Tuning a nanobody against a bacterial GCN5 acetyltransferase

The target is a bacterial GCN5 N-acetyltransferase, from a family of enzymes that transfer acetyl groups from acetyl-CoA to their substrates.

Target sequence, possibly one domain of the full protein: MNRTIRELEPDDIDQIIAYFLEAKHEFLQGMGVNPNKLPDADSWKSLLNQDLNRPLPDKQFYYLIWELDNRPVGHSNINKIVFGQEAYMHLHLWQPQNRQTGHGVYFVNQSINKYFQTFNLQNLFCEPYALNPAPNKTLAKVGFELVKTYETTPGWLTFHQTVNQWVLSKENMPG

The site spans helices and loops of the target. It combines nonpolar and aromatic side chains with several polar and charged ones. Wherever an effect on binding is described below, it is computed rather than measured, as are all the structures.

Starting nanobody, numbered sequentially rather than by an antibody scheme: QVQLQESGGGLVQAGGSLRLSCAASGNIRTIPAMGWYRQAPGKEREFVAAIYQKGVTEYADSVKGRFTISRDNAKNTVYLQMNSLKPEDTAVYYCASFNNGYWGQGTQVTVSS

Predicted structure:
């Protein structure tokens, strides 16, 4: 089995958007997403394409595609990027059959190495919905530290919710 | 590139009203969501309000009932109607696009007692 990551290309954007727009509302709500905040496909595609053309120090988003045997199966991205300092990470396996197979830990490890190197990060944060067990278990296995649990609206796609804040410092990166 | 331009800030007495505008320009059709943040001197930037394509609105607790966000999709413009202004509303108000992908330069709002 060949597991690889690569940077987002324009042709990947439709599949990322479809992951959200074609998902059942129950699935979206289970991961902390408010379906009524989802943009339409054309508007979302326009914004992602514009950011792809930004130089690395100016990027607002940065996406990695996860592949099994050269087939895309998920993605990770970061936002709130402060070049040389920190960013916030997000994770998605697209098909249910690929979840809870150990692939998440592998892909997250490869993704964090890429993020730290590419943006010269000191800290990487992740704030999954506290009631979504899969990303929380994966972050613990990769070696993130749980710093706090608190209520917030963690992003533009989310409802008000309890999140677990996980942090990984450059010093504590797994080798 | 998308550019955001705020306008409508100024000096107003407590209890007064102001209407802020944020016009989006560039190679875009419709902005998925737009919102307002504010930053008072010596404080962190804080969320004020947001409006989404599907009509969802959100407000910070400190402004609910006093501020109203609206949008004009034809003009790619978002408005913040600020009523019953208080001195603690004094800040630079920033417009932001979906996922904080773009920011405006800010417009000063000063509420005097």
């Amino acid at each position: 089995m060949n597991r690889t990551i690569r940077e987002l290309e324009p042709d990947d954007i439709d599949q990322i958007i479809a992951y959200f727009l074609e998902a059942k509302h129950e699935f979206l709500q289970g991961m902390g997403v408010n379906p009524n905040k989802l943009p339409d496909a054309d508007s979302w595609k326009s914004l992602l394409n514009q950011d792809l053309n930004r130089p690395l120090p100016d990027k607002q988003f940065y996406y990695l595609i996860w592949e099994l045997d050269n087939r895309p199966v998920g993605h990770s991205n970061i936002n709130k990027i402060v070049f040389g300092q920190e960013a916030y990470m997000h994770l998605h396996l697209w098909q249910p059959q690929n979840r809870q197979t150990g692939h998440g830990v592998y892909f997250v490890n490869q993704s964090i190495n890429k993020y730290f190197q590419t943006f010269n990060l000191q800290n990487l944060f992740c704030e999954p919905y506290a009631l979504n067990p899969a990303p929380n278990k994966t972050l613990a296995k990769v070696g993130f530290e749980l710093v706090k649990t608190y209520e917030t609206t963690p992003g533009w796609l989310t409802f008000h919710q309890t999140v677990n804040q996980w942090v990984l410092s450059k010093e504590n990166m797994p080798g | 590139q998308v550019q955001l331009q705020e306008s409508g800030g100024g000096l107003v007495q407590a209890g007064g009203s102001l209407r802020l505008s944020c016009a989006a320009s560039g190679n875009i059709r419709t902005i998925p969501a737009m919102g307002w943040y504010r930053q008072a001197p010596g404080k962190e930037r804080e969320f004020v309000a947001a409006i989404y394509q599907k009509g969802v609105t959100e407000y910070a607790d400190s402004v609910k009932g006093r501020f109203t966000i609206s949008r004009d999709n034809a003009k790619n413009t978002v408005y913040l109607q600020m009523n019953s202004l208080k001195p603690e509303d004094t800040a630079v108000y920033y417009c932001a696009s979906f996922n904080n992908g773009y920011w405006g330069q800010g417009t000063q709002v000063t509420v005097s007692s």

All three of the nanobody's binding loops reach the target. In CDR1, the backbones of N27 and T30 hydrogen-bond to target Q50 and S43, respectively. In CDR2, Y52 lies against target K37 and W156, Q53 hydrogen-bonds to target D40 and S43, and E58 forms a salt bridge with target K37. In CDR3, F98 sits among target P39, L47, W156 and L157. Each variant is made from the running best and compared with it, beginning with this design. Mutations always refer to the binder.

1. N99→S + N100→D, both in CDR3, sends computed binding down. Binder N99 rests against target F61, whereas the serine lies against target L47 and W156. Binder N100 touches and hydrogen-bonds to target W156, while the aspartate instead meets target L47 and makes a backbone hydrogen bond to target R54. Nearby, binder F98 loses target P39 and L47, which suggests that the new contacts do not repay the disturbance to the loop's nonpolar packing.

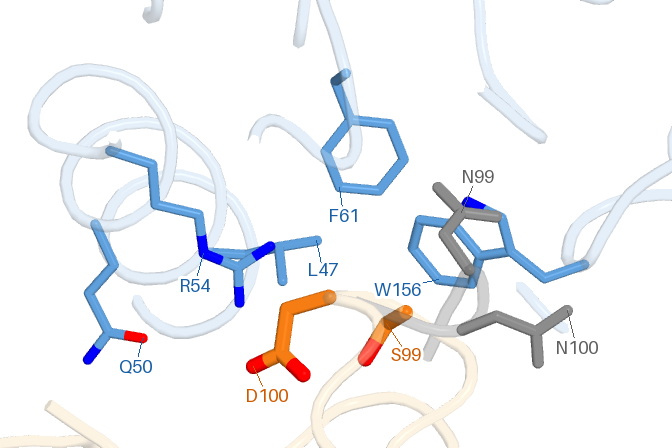
N99→S + N100→D near target L47, R54, F61 and W156, with old side chains in gray, new ones in orange and target residues in blue. Throughout, dashed lines are the polar contacts of just the one model drawn; some don't hold up in repeat predictions, and the text doesn't count them.

2. With E58→T in CDR2, the modelled interface deteriorates sharply. The glutamate lies along target K37 and pairs with its positive charge. Threonine is shorter and neutral, so it cannot replace that salt bridge, and this is the likely cost. The variant has no reliable placement on the target, leaving its new contacts unknown.

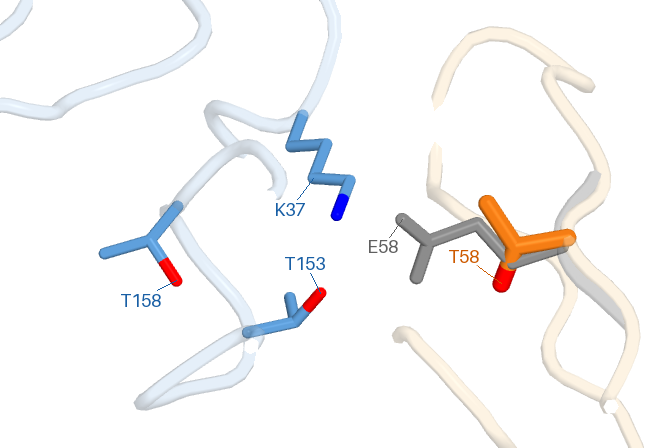
E58→T overlaid on the earlier design's pose, beside target K37, T153 and T158.

3. F98→Y + N100→V in CDR3 is expected to hurt. Of the phenylalanine's four nonpolar partners, tyrosine keeps only target W156, perhaps because its hydroxyl fits poorly in such greasy surroundings. Valine gives up the asparagine's hydrogen bond and packing with target W156 and only grazes target Q60. Either loss could explain the result.

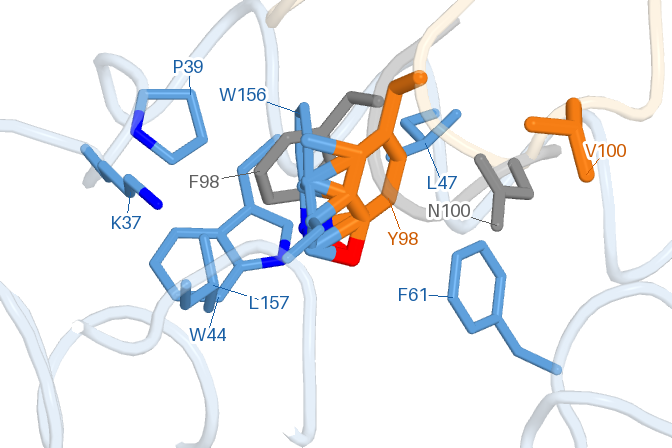
F98→Y + N100→V among target P39, L47, F61, W156 and L157.

4. Computed binding goes down with F98→L + N99→Y. In the running best, these CDR3 positions cover target P39, L47, F61, W156 and L157 between them. Leucine remains hydrophobic but lacks a broad, flat ring, while tyrosine adds bulk next door. The predicted arrangement is too uncertain to show how either fits.

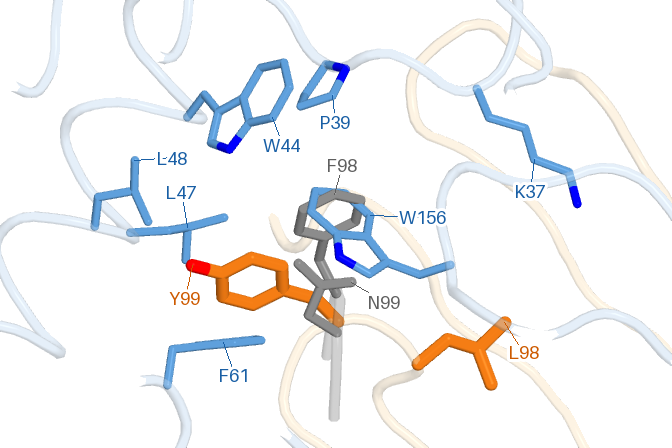
F98→L + N99→Y with target P39, W44, L47, F61 and W156.

5. N27→D + Y52→R, in CDR1 and CDR2, lowers computed binding by a large margin. Binder N27 reaches target Q50 through its backbone, while binder Y52 lies against target K37 and W156 and hydrogen-bonds to the latter's backbone. Arginine removes the ring and could put a positive charge beside the target lysine. That is a plausible penalty, but no dependable pose emerges and the aspartate may also contribute. The starting design remains the running best.

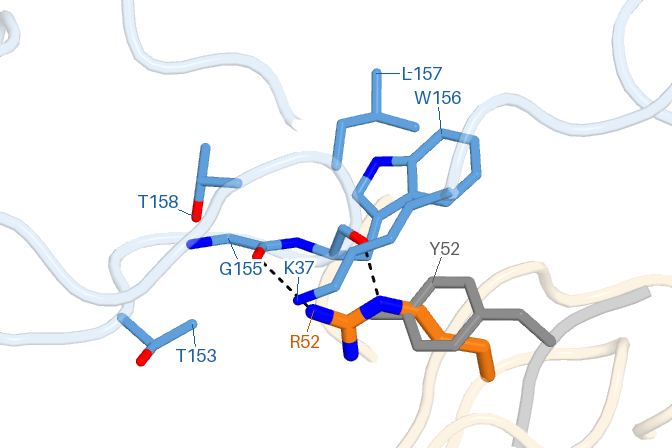
Y52→R beside target K37, W156 and L157.

6. With M34→I + G101→E, the modelled interface improves greatly, and both mutations enter the running best. In CDR3, the glycine offers target R54 only a backbone hydrogen bond, whereas glutamate forms a salt bridge with it and also rests against target Q60. In CDR1, position 34 only brushes target W156 before and after. The new charge pair is the more visible explanation, but isoleucine might help by shaping the nanobody itself, and the two effects cannot be separated here.

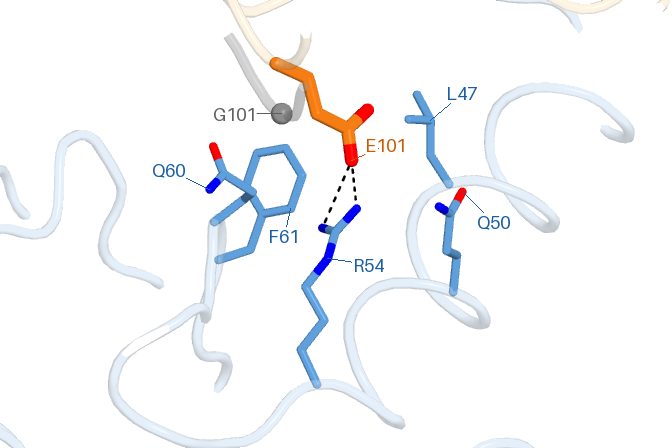
G101→E near target Q50, R54, Q60 and F61.

7. E58→T, now made in the new running best, is expected to hurt severely. The glutamate's salt bridge to target K37 is again removed, and again the variant cannot be placed with confidence. The same single mutation has this effect in two backgrounds, which strengthens the inference that the charge pair helps hold CDR2 in place.

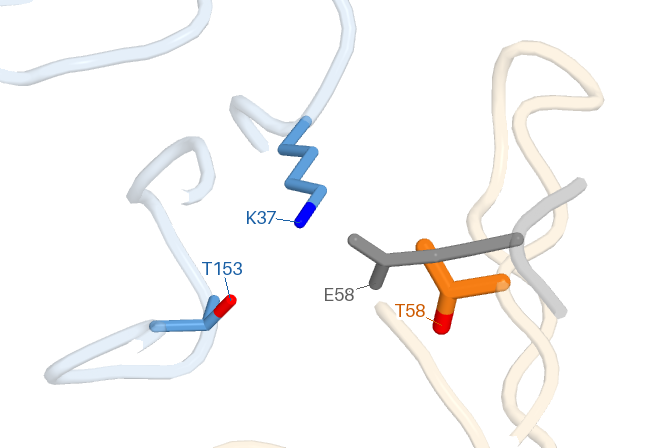
E58→T next to target K37 and T153.

8. F98→L + E101→G brings a steep drop in computed binding. Leucine barely reaches target W156 and loses the ring's other partners. Glycine gives up target R54 and Q60 and makes no lasting contact. The changes spread beyond CDR3: binder T30 loses its hydrogen bond to target S43, and binder A33 and framework residue Y37 come away from target W156. New contacts from binder P32, Y52 and Q53 apparently cannot offset losing both nonpolar packing and a salt bridge.

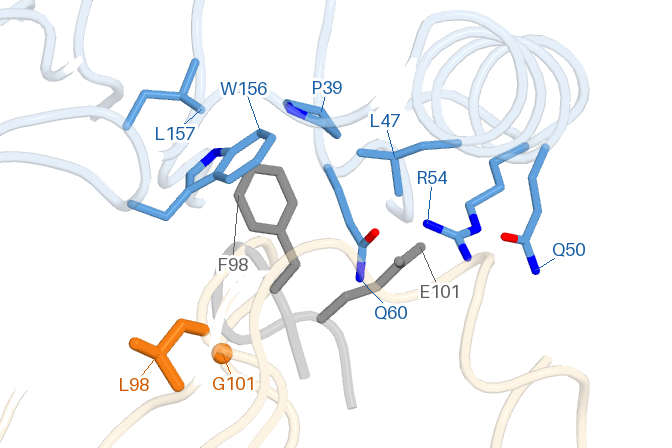
F98→L + E101→G with target P39, L47, R54, Q60 and W156.

9. N99→S, this time alone, makes the modelled interface deteriorate. The asparagine lies against target F61, but the shorter serine only skims target Q60 and F61. Binder F98 picks up contact with target F61, while binder Y102 loses a hydrogen bond to target R54. Position 99 therefore seems to influence how its CDR3 neighbours sit.

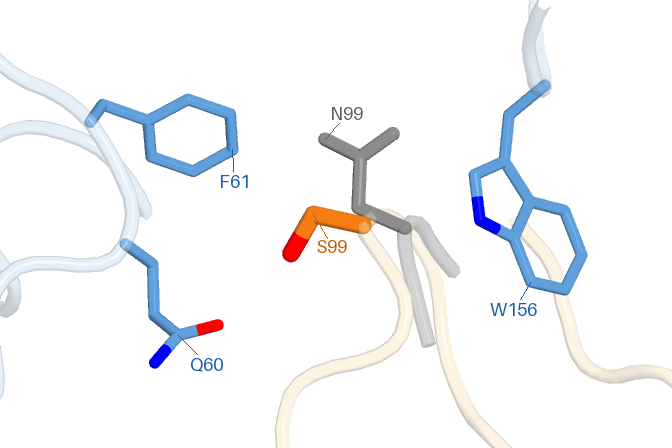
N99→S beside target Q60, F61 and W156.

10. K54→N + A96→S leaves computed binding about level, and the pair is not carried forward. In CDR2, the lysine hydrogen-bonds to the backbone of target P35 and touches target N36, while the asparagine bonds to the backbone of target N36. In CDR3, position 96 has only marginal contact with target W156 as either residue. Exchanging one hydrogen bond to the target backbone for another looks like an even trade.

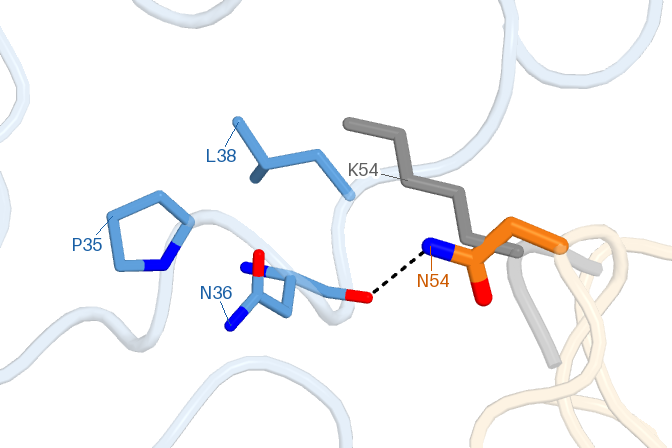
K54→N near target P35, N36 and L38.

11. For V56→T + N99→Y, computed binding goes down. In CDR2, threonine keeps the valine's contact with target N36 and adds a hydrogen bond to that residue's backbone. In CDR3, tyrosine keeps target F61 and also reaches target L47. These contacts do not explain the decline, and they show that touching more of the target need not improve a prediction.

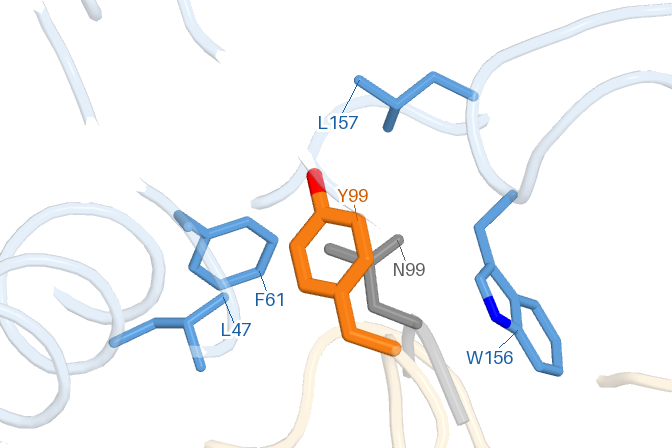
N99→Y among target L47, F61, W156 and L157.

12. N99→G is expected to help, and it joins M34→I and G101→E in the running best. The asparagine's contact with target F61 disappears, but binder F98 takes it over, and the glycine backbone hydrogen-bonds to target R54. Binder N100 lets go of target W156. Binder E101 trades its salt bridge with target R54 for a hydrogen bond to target W156 and a backbone hydrogen bond to target Q60. Since the small serine is predicted to hurt here, size alone is an unlikely explanation. Glycine's backbone freedom may allow a loop shape that asparagine, serine and tyrosine disfavor.

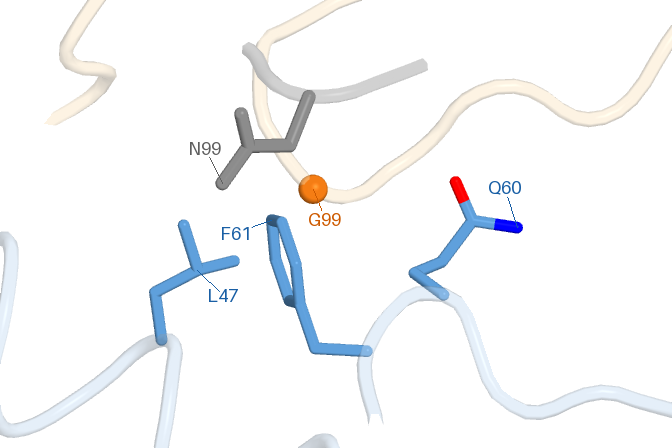
N99→G near target L47, Q60 and F61, with the old binder overlaid on the new pose.

13. F98→M + Y102→D causes the modelled interface to deteriorate badly. The phenylalanine now contacts target P39, L47, F61, W156 and L157, and the flexible methionine retains only W156. Binder Y102 lies against target R54, D58 and Q60, with hydrogen bonds to that arginine and to the backbone of target D58. Aspartate holds none of these, despite its potential attraction to arginine. The backbone hydrogen bonds of binder G99 and E101 also vanish, suggesting that one or both rings brace CDR3.

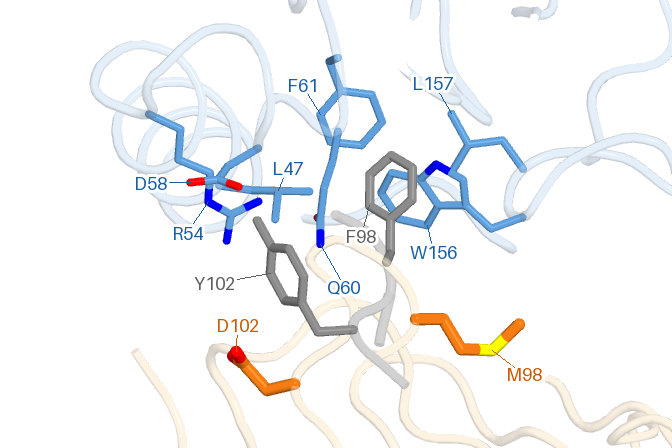
F98→M + Y102→D with target L47, R54, D58, Q60, F61 and W156.

14. Computed binding falls a long way with I34→M + F98→L. Restoring methionine removes only a faint contact with target W156. Leucine keeps target W156 but loses the rest of the nonpolar patch. Binder Y37 leaves target W156, and binder G99 and E101 lose their backbone hydrogen bonds. The pattern resembles the other replacements of binder F98, making the missing ring the likelier cause, although the reversion at position 34 may share the blame.

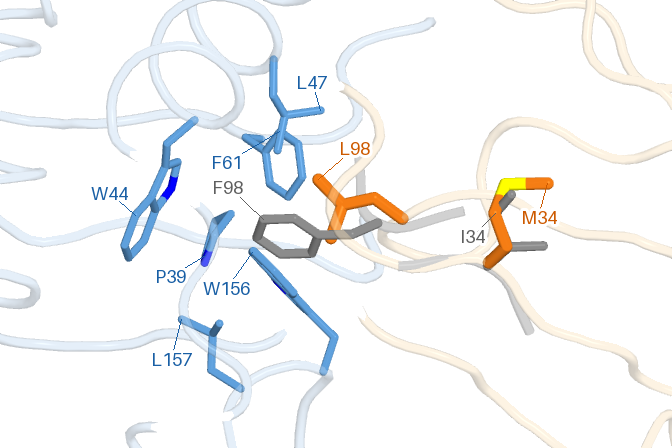
I34→M + F98→L with target P39, L47, F61, W156 and L157.

15. S97→L in CDR3 is expected to hurt, so the running best stands. Both side chains scarcely meet target W156, yet with leucine, binder Y102 loses its hydrogen bond and packing with target R54. The added bulk probably acts indirectly, by shifting the loop.

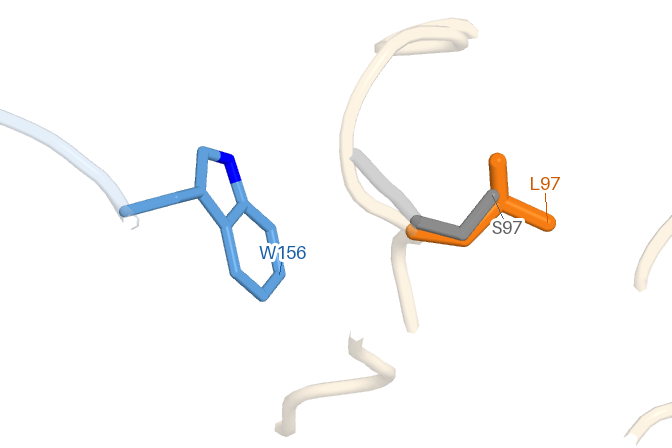
S97→L beside target W156.

The best design overall carries M34→I + N99→G + G101→E. Its computed binding is far better than that of the starting nanobody, and its interface is predicted with confidence.

Final sequence: QVQLQESGGGLVQAGGSLRLSCAASGNIRTIPAIGWYRQAPGKEREFVAAIYQKGVTEYADSVKGRFTISRDNAKNTVYLQMNSLKPEDTAVYYCASFGNEYWGQGTQVTVSS

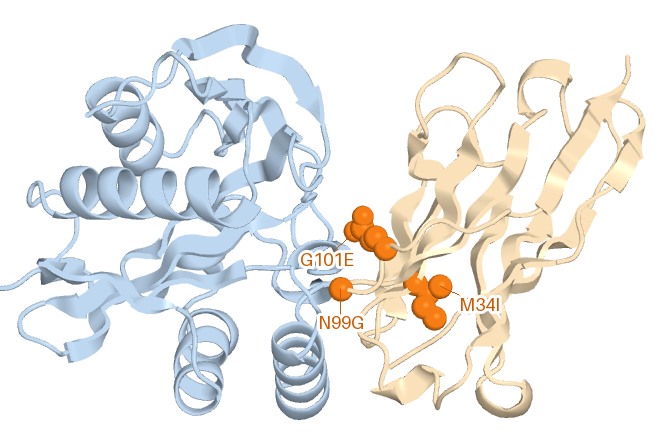
The whole final complex, with the target in pale blue, the binder in pale orange and the side chains that differ from the start as orange spheres.

The predictions favor a binder that covers the target's nonpolar patch and meets the polar residues around it. Phenylalanine at binder position 98 spans target P39, L47, F61, W156 and L157. Every variant with tyrosine, leucine or methionine there has lower computed binding, though each also carries a second mutation. The clearest charge preference is for binder E58 opposite target K37. Binder Y52 and Y102 each combine ring packing with hydrogen bonds, and variants that make them charged fare much worse in the predictions, again alongside other mutations. Binder Q53 supplies hydrogen bonds to target D40 and S43, but its importance is untested.

Within CDR3, the predictions favor flexible glycine at 99, and they favor glutamate at 101 together with isoleucine at CDR1 position 34. In the final model, that glutamate hydrogen-bonds to target W156, while binder G99, N100 and Y102 engage target R54. Binder positions 54 and 96 appear to tolerate the modest changes tried. The changes to avoid are removing the negative charge at binder 58, replacing the interface's aromatic residues, adding bulk at 97, and placing serine or, on less direct evidence, tyrosine at 99.